# Mutations at a nanobody interface with a bacterial ABC transporter

The surface covered by the nanobody lay on a bacterial ABC-type polar-amino-acid transporter. It comprised helices and adjoining loops, with a cluster of leucines, a tryptophan and several charged side chains. Whether each mutation helped or harmed binding was computed, as were all structures, and none of it was checked experimentally.

Target sequence: MIEISGVHKSFGPIEVLKGIDLTVEAGTVTVILGPSGSGKSTLLRCINRLEKVNSGTVRVDGELIGYEQRGNRLHELSERRILQQRVGIGFVFQNFNLFPHLTALQNVAEARHSALRKTKSQAYEKAHELLALVDLWDRAGAYPRQLSGGQQQRVAIARALALEPKLILFDEPTSALDPELVGEVLDVLRDLARAGTTMIVVTHEIGFAREVADTVVFMDSGRIVEQGTPAQVLDHPRHERTRAFLSKVLV

Starting nanobody: DVQLVESGGGLVQPGGSLRLSCAASGFTISDAAMGWFRQAPGKEREFIGAIKRRSDETFYAVSEWGRFTISRDNSKNTLYLQMNSLRPEDTAVYYCAANVIRRSGPPGYKLYWGQGTLVTVSS

Predicted starting complex, target first:
């Protein structure tokens, strides 16, 4: 379970998040929609502590991210402990960031071998499992330069899963792909949803949200404007800001 | 419960053929990516080949090209490995594996393994 309570985030004088309250249940899929500049990506980065919140808290499975409570005060964790917390939170970026000198299999196995101190045999066994999941078992021996953007993104997803995270954050996972490659990445996300994976997905893919989301969240100007089921938010939006946004993307 | 049961192993002479079966229960094999591995004595488990989740497309480790064929029979919920032109180096325990997607505690995409079946290639 993810609990985001009263989160504010500013970059100098510009407040990007203006008090976010959001709860995500384990095993559910939350899709975040909204215009550019609404704070969607900043929120994801606050969850995995790539960005430090200015106020409020983020809890993942009851663990306070970036802090420890000592009585009535919060103490900032060391960088080492924050990195440990990040191992449990998968993050898939718009860019793939694969190691170009490693094969797909090696890219997936390396994280588990180095970060979780598994044997090479254990890491490769897990990597086979994950390449099968993302439908790239046949490309296990390929280097990133031999893979399409969609294939590279699917390897990146498998690599994020190699650490057996509690949840996975997707920040516009298809926006950099040619349109013909989007479907193969969305298919992986559908498979992960069917597998009961806890996911938060920032995307513009309304059809995906309608199909797999348990909760749709509409953000605008650093605030959650409304949230609910796909039917409630996409088919029967209650707020004019939501209706205005949807009329532009559904035309 | 997901179960994979391999059968069809045994003793065979060099140059011979053998067909291994992997009977699956607890899931529909057409919804899973499935593959074959082997482990020779004193060696690490080695990937042989697999069949893709959403199609009947098969693929193989380069060293096994042309001698081994993977197929499945959805009506029997069974995966097969046809091995031809067998060599003493093919002596190993052969394992079936399935990547099954199901909503059952994290992670719901675990790779399941059978118990293995022994193949011995000897004159």
């Amino acid at each position: 379970m993810i609990e985001i309570s009263g989160v504010h985030k500013s970059f100098g004088p510009i407040e990007v998040l203006k008090g976010i309250d959001l709860t995500v249940e384990a095993g559910t899929v939350t899709v975040i929609l909204g215009p550019s500049g609404s704070g969607k990506s900043t929120l994801l980065r606050c969850i995995n502590r790539l960005e430090k919140v200015n106020s409020g808290t983020v809890r993942v499975d009851g663990e306070l991210i970036g802090y420890e409570q000592r009585g009535n005060r919060l103490h900032e964790l060391s960088e080492r402990r924050i990195l440990q917390q990040r191992v449990g939170i998968g993050f898939v970026f718009q860019n793939f960031n694969l190691f170009p000198h490693l094969t797909a299999l090696q890219n997936v196995a390396e994280a588990r071998h180095s970060a979780l101190r598994k044997t090479k045999s254990q890491a490769y066994e897990k990597a086979h499992e994950l390449l099968a999941l993302v439908d790239l078992w046949d490309r296990a021996g390929a280097y990133p330069r031999q893979l399409s953007g969609g294939q590279q993104q699917r390897v990146a997803i498998a690599r994020a899963l190699a650490l057996e995270p509690k949840l996975i954050l997707f920040d516009e996972p298809t926006s950099a792909l040619d349109p013909e490659l989007v479907g193969e990445v969305l298919d992986v996300l559908r498979d992960l949803a069917r597998a009961g994976t806890t996911m938060i997905v920032v995307t513009h893919e309304i059809g995906f949200a309608r199909e797999v989301a348990d909760t749709v969240v509409f953000m605008d100007s650093g605030r959650i404007v409304e949230q609910g089921t796909p039917a409630q938010v996409l088919d029967h939006p209650r707020h004019e800001r939501t209706r205005a946004f949807l009329s532009k993307v559904l035309v | 419960d997901v179960q994979l049961v391999e059968s069809g192993g045994g003793l065979v002479q060099p140059g011979g053929s053998l067909r291994l079966s992997c009977a699956a229960s607890g899931f529909t094999i057409s919804d899973a990516a499935m593959g074959w591995f082997r482990q020779a004595p004193g060696k690490e488990r080695e990937f042989i080949g697999a069949i893709k989740r959403r199609s009947d497309e098969t693929f193989y480790a380069v060293s096994e090209w042309g001698r081994f064929t993977i197929s499945r029979d959805n009506s029997k919920n069974t995966l097969y490995l046809q091995m031809n032109s067998l060599r003493p180096e093919d002596t190993a325990v052969y394992y079936c594996a399935a990547n099954v997607i199901r909503r059952s505690g994290p992670p719901g995409y675990k790779l399941y393994w059978g118990q293995g079946t022994l193949v011995t290639v000897s004159s």

Numbering is sequential along each chain and follows no antibody scheme. Each trial mutated the baseline, the best nanobody up to that point.

## CDR3 and the target's leucine cluster

Trial 1 combined E57R and N99L. In CDR2, Glu57 lay near the like-charged target Asp138. In CDR3, Asn99 rested against target Ala132 and Leu133, hydrogen-bonding to the latter's backbone. The pair came out far behind in the prediction. No reliable complex was obtained, leaving the cause unexplained.

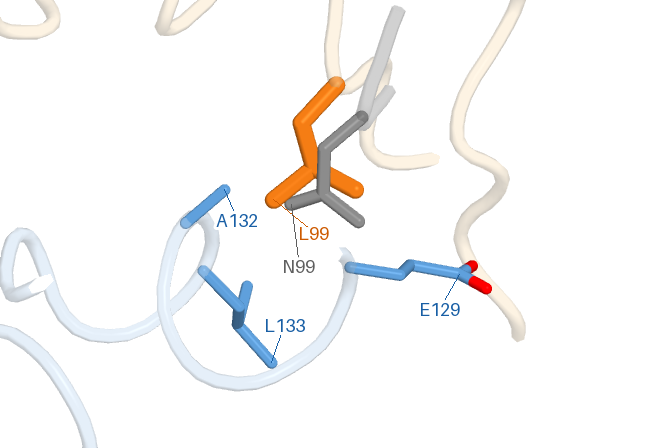
N99L beside target Glu129, Ala132 and Leu133, with the old side chain gray, the new one orange and target residues blue. Throughout, dashed lines are the polar contacts of just the one model drawn; the description keeps to bonds found in a majority of the models.

Trial 2 introduced I101W, K110H and L111N. Ile101 contacted target Leu133, Asp191, Arg194 and Ala195; Lys110 grazed target Glu129, which Leu111 held through packing and a backbone hydrogen bond. The calculation strongly disfavored the set. The nanobody could not be placed with confidence, perhaps because tryptophan was too bulky or asparagine too polar.

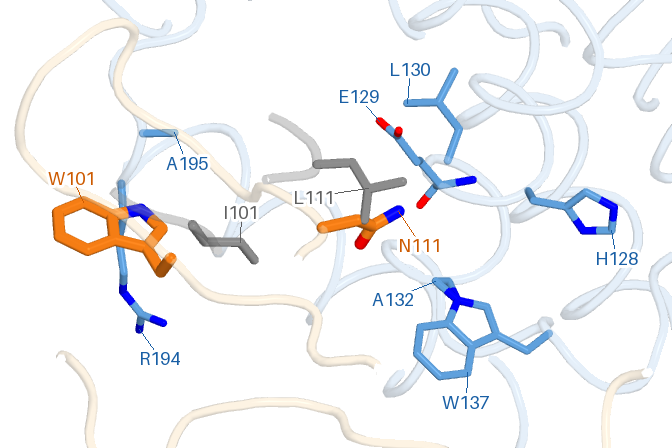
I101W and L111N near target Glu129, Trp137, Arg194 and Ala195.

In trial 3, A33L, G108L and Y109T were made together. Ala33 lightly touched target Trp137, Gly108 brushed target Ala195, and Tyr109 lay against target Leu130, Leu133 and Leu192. Binding was predicted to be much weaker. No dependable arrangement emerged; removing an aromatic ring from the leucines was one plausible cause.

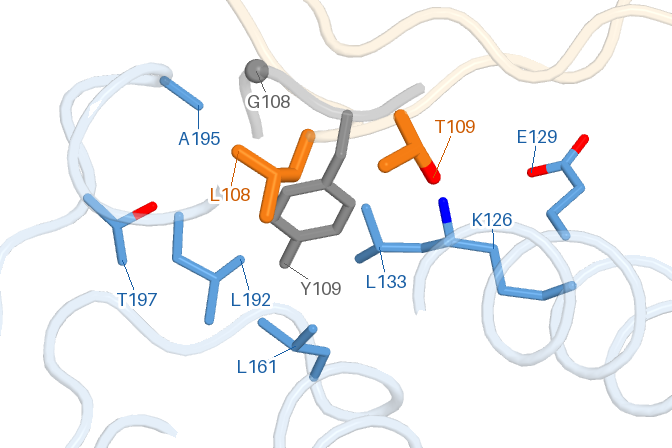
Y109T and G108L near target Leu133, Leu161, Leu192 and Ala195.

Trial 4 comprised K52R, Y109Q and L111Y. Lys52 formed a salt bridge with target Asp138, Tyr109 covered the leucine cluster, and Leu111 met target Glu129. These mutations were predicted to be severely damaging. The binding geometry was uncertain, although polar glutamine would probably suit the leucines poorly.

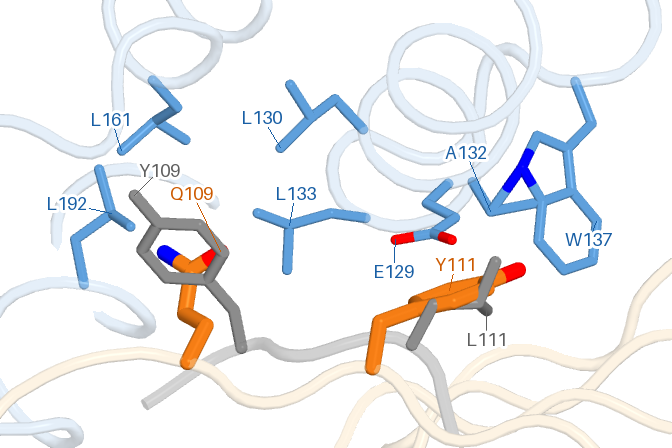
Y109Q and L111Y near target Glu129, Leu130, Leu133 and Leu192.

Trial 5 joined N99L, G105S and Y109W. Asn99 was hydrogen-bonded to the backbone of target Leu133, Gly105 had no lasting contact, and Tyr109 sat on the leucines. The variant was predicted to bind far more tightly and became the baseline. Trp109 kept the tyrosine's partners and also reached target Glu129, Leu161 and Ala195. Leu99 lost the hydrogen bond but stayed against target Ala132 and Leu133, while Ser105 remained free. Nanobody Arg53 gained a hydrogen bond to that same Leu133 backbone. The larger indole probably covered the hydrophobic cluster more fully, though no mutation was tested alone.

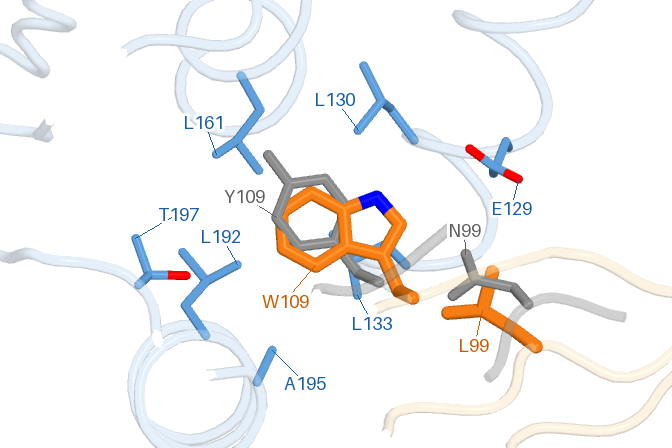
Y109W and N99L among target Leu130, Leu133, Leu161 and Leu192.

Trial 6 applied L99H, P106G and W109Y. Leu99 touched target Ala132 and Leu133, Pro106 lacked a steady partner, and Trp109 spanned the cluster. The calculation disfavored this variant. His99 preserved the leucine's contacts and Gly106 remained unengaged, but Tyr109 no longer reached target Glu129, Leu161 or Ala195, consistent with a preference for the larger ring.

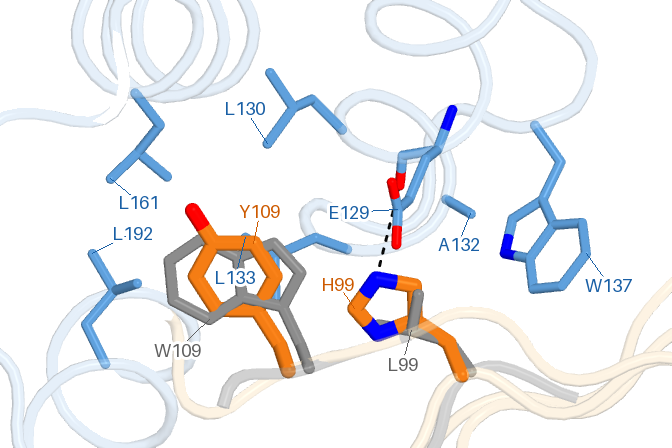
W109Y and L99H near target Glu129, Leu133, Leu161 and Leu192.

## The acidic rim and the backbone at target Ala195

Trial 7 paired A33Y with R53F. Ala33 skimmed target Asp135 and Trp137; Arg53 formed salt bridges with target Asp135 and Asp191, besides its bond to the Leu133 backbone. Much weaker binding was predicted. Tyr33 contacted target Ala132 and hydrogen-bonded to Asp135, whereas Phe53 scarcely reached target Asp191. The new contacts probably could not repay the lost charge pairing.

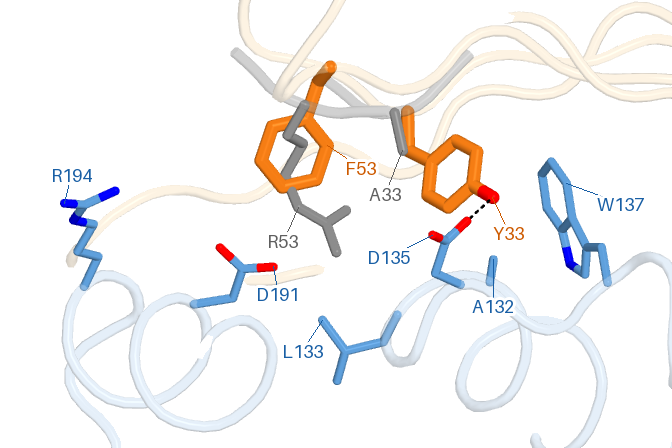
R53F and A33Y near target Leu133, Asp135 and Asp191.

Trial 8 tested L99H, R102Q and S104G. Leu99 lay on target Ala132 and Leu133, Arg102 grazed target Ala195, and Ser104 shared a backbone-to-backbone hydrogen bond with that alanine. The set was predicted to be tolerated, with essentially no change, and was not kept. His99 added contacts with target Glu129 and Trp137, including a hydrogen bond to the Glu129 backbone, which may have offset its greater polarity. Gln102 and Gly104 behaved like their predecessors.

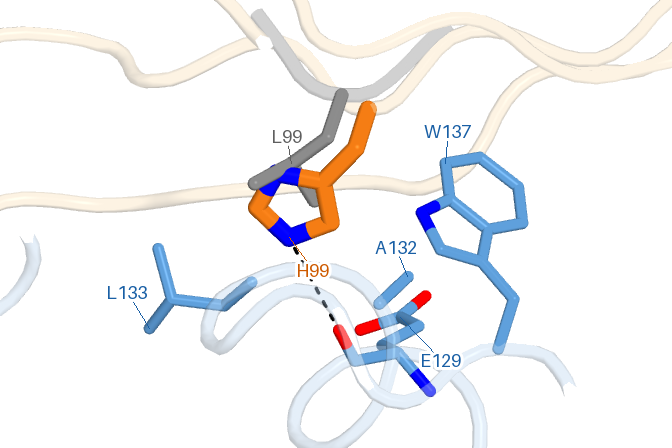
L99H beside target Glu129, Ala132, Leu133 and Trp137.

In trial 9, A97V altered an alanine resting on target Trp137, and S104L replaced the serine bonded to target Ala195. The design fell far behind in the prediction. Val97 still met the tryptophan, but nanobody Leu104 and Gly108 both lacked the earlier backbone bonds to Ala195, suggesting a distorted CDR3 loop.

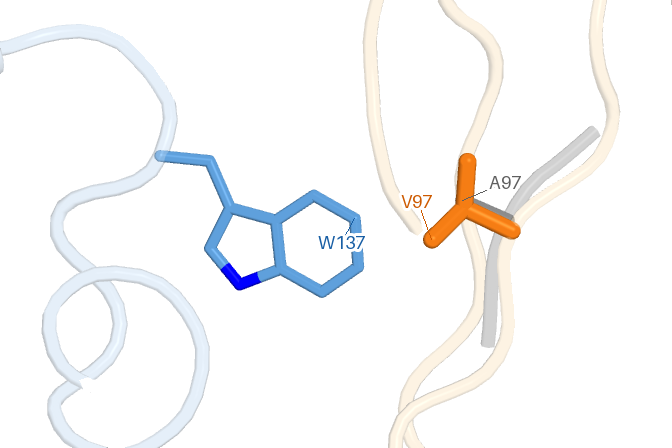
A97V beside target Trp137.

Trial 10 combined G108W and L111N. Gly108 bonded to the backbone of target Ala195, and Leu111 contacted target Glu129 and Trp137. The pair was heavily disfavored by the calculation. No trustworthy complex resulted; tryptophan may have crowded the close backbone approach, or asparagine may have surrendered useful packing.

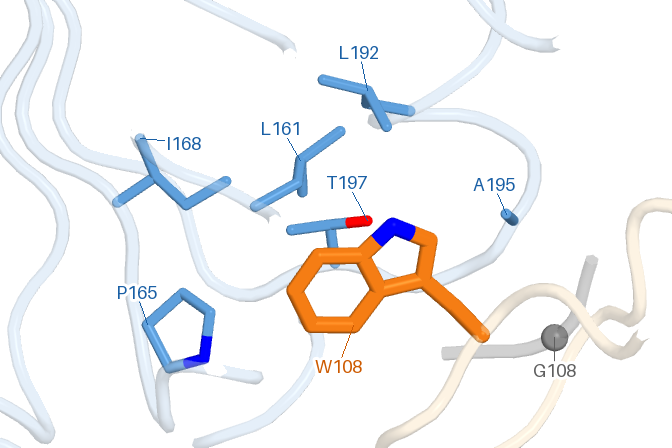
G108W near target Leu161, Leu192, Ala195 and Thr197.

## The target loops around Trp137 and Gly196

Trial 11 introduced A33M, A50I and F59M. Ala33 lightly touched target Asp135 and Trp137; Ala50 and Phe59 both lay against that tryptophan, with Phe59 also meeting target Asp138. The combination was predicted to be highly damaging. Met33 contacted target Ala132, Asp135 and Trp137, but Ile50 and Met59 packed only against target Asp138. Leaving these nonpolar groups beside a carboxylate, without the indole, was probably a poor exchange.

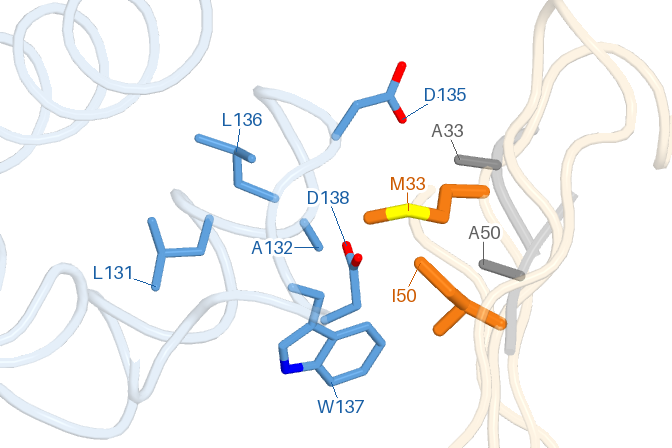
A33M and A50I near target Asp135, Trp137 and Asp138.

Trial 12 comprised A97L, R103I and P107E. Ala97 touched target Trp137, Arg103 hydrogen-bonded to the backbones of target Gly27 and Ala193, and Pro107 lay across target Ala195, Gly196 and Thr197. The variant was predicted to bind more weakly. Leu97 only grazed the tryptophan, and Ile103 had no persistent partner. Glu107 formed a salt bridge with target Lys126, but repulsion from target Glu129 and Glu164 may have cancelled the benefit.

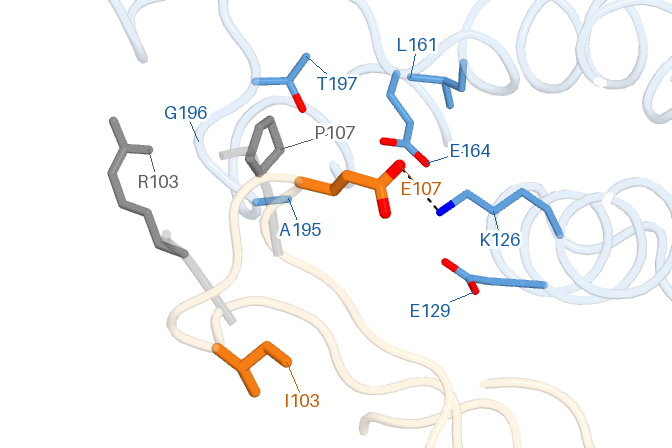
P107E and R103I near target Lys126, Glu129, Glu164 and Gly196.

Trial 13 paired E57R with S104G. Glu57 had no steady contact in this baseline, while Ser104 bonded to the backbone of target Ala195. The pair came out ahead in the prediction and was carried forward. Arg57 remained unengaged and Gly104 kept the bond. Elsewhere, nanobody Leu99 reached target Glu129, and nanobody Arg103 bonded to the backbone of target Arg194. Glycine may have eased the loop conformation, or arginine may have suited the acidic surface from a distance; the contacts did not settle this.

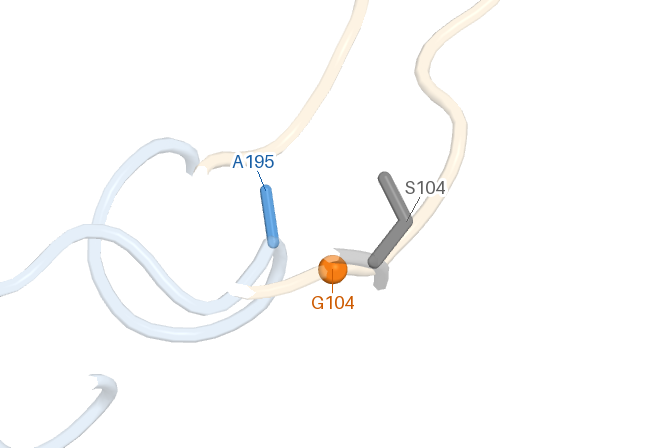
S104G beside target Ala195.

Trial 14 applied A33M, G35I and K52H. The original residues made only glancing contacts: Ala33 with target Asp135 and Trp137, Gly35 with the tryptophan, and Lys52 with the aspartate. The calculation strongly disfavored the set. Its placement was unresolved, possibly because positions 33 and 35 had little room for larger side chains.

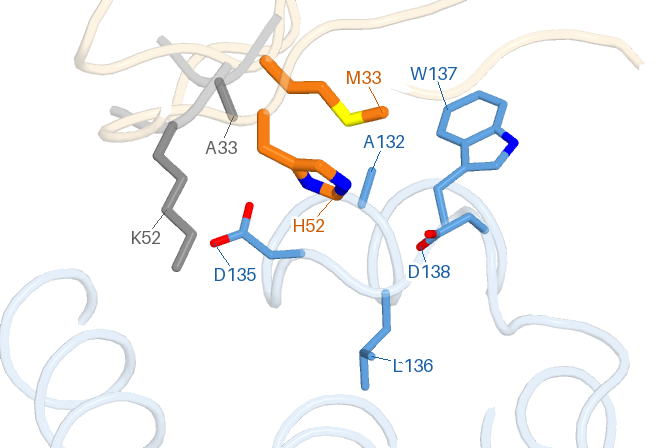
A33M and K52H near target Asp135, Trp137 and Asp138.

## The interface as a whole

The best design came from trial 13. It carried E57R, N99L, S104G, G105S and Y109W, had a confidently modelled interface, and was predicted to bind far more tightly than the starting nanobody.

Final sequence: DVQLVESGGGLVQPGGSLRLSCAASGFTISDAAMGWFRQAPGKEREFIGAIKRRSDRTFYAVSEWGRFTISRDNSKNTLYLQMNSLRPEDTAVYYCAALVIRRGSPPGWKLYWGQGTLVTVSS

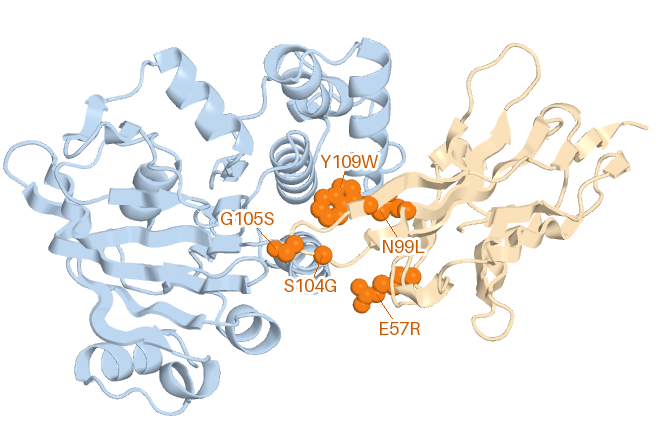
The final complex, with the target pale blue, the nanobody pale orange and side chains differing from the start as orange spheres.

Because mutations came in groups, individual preferences remained inferences. The predictions favored tryptophan at nanobody position 109 over the target's leucine cluster, supported by nonpolar Leu99, Ile101 and Leu111, although histidine appeared tolerable at 99. They favored keeping nanobody Phe37, Phe47, Ala50 and Phe59 around target Trp137, and a positive Arg53 paired with target Asp135 and Asp191. Near target Ala195, they favored nanobody Arg103 and Pro107, with small residues at 104 and 108 permitting backbone hydrogen bonds. They disfavored sets that enlarged nanobody positions 33, 35, 50, 97 or 108, shrank 109, replaced Leu111, or exchanged Arg53 or Arg103 for a hydrophobic residue.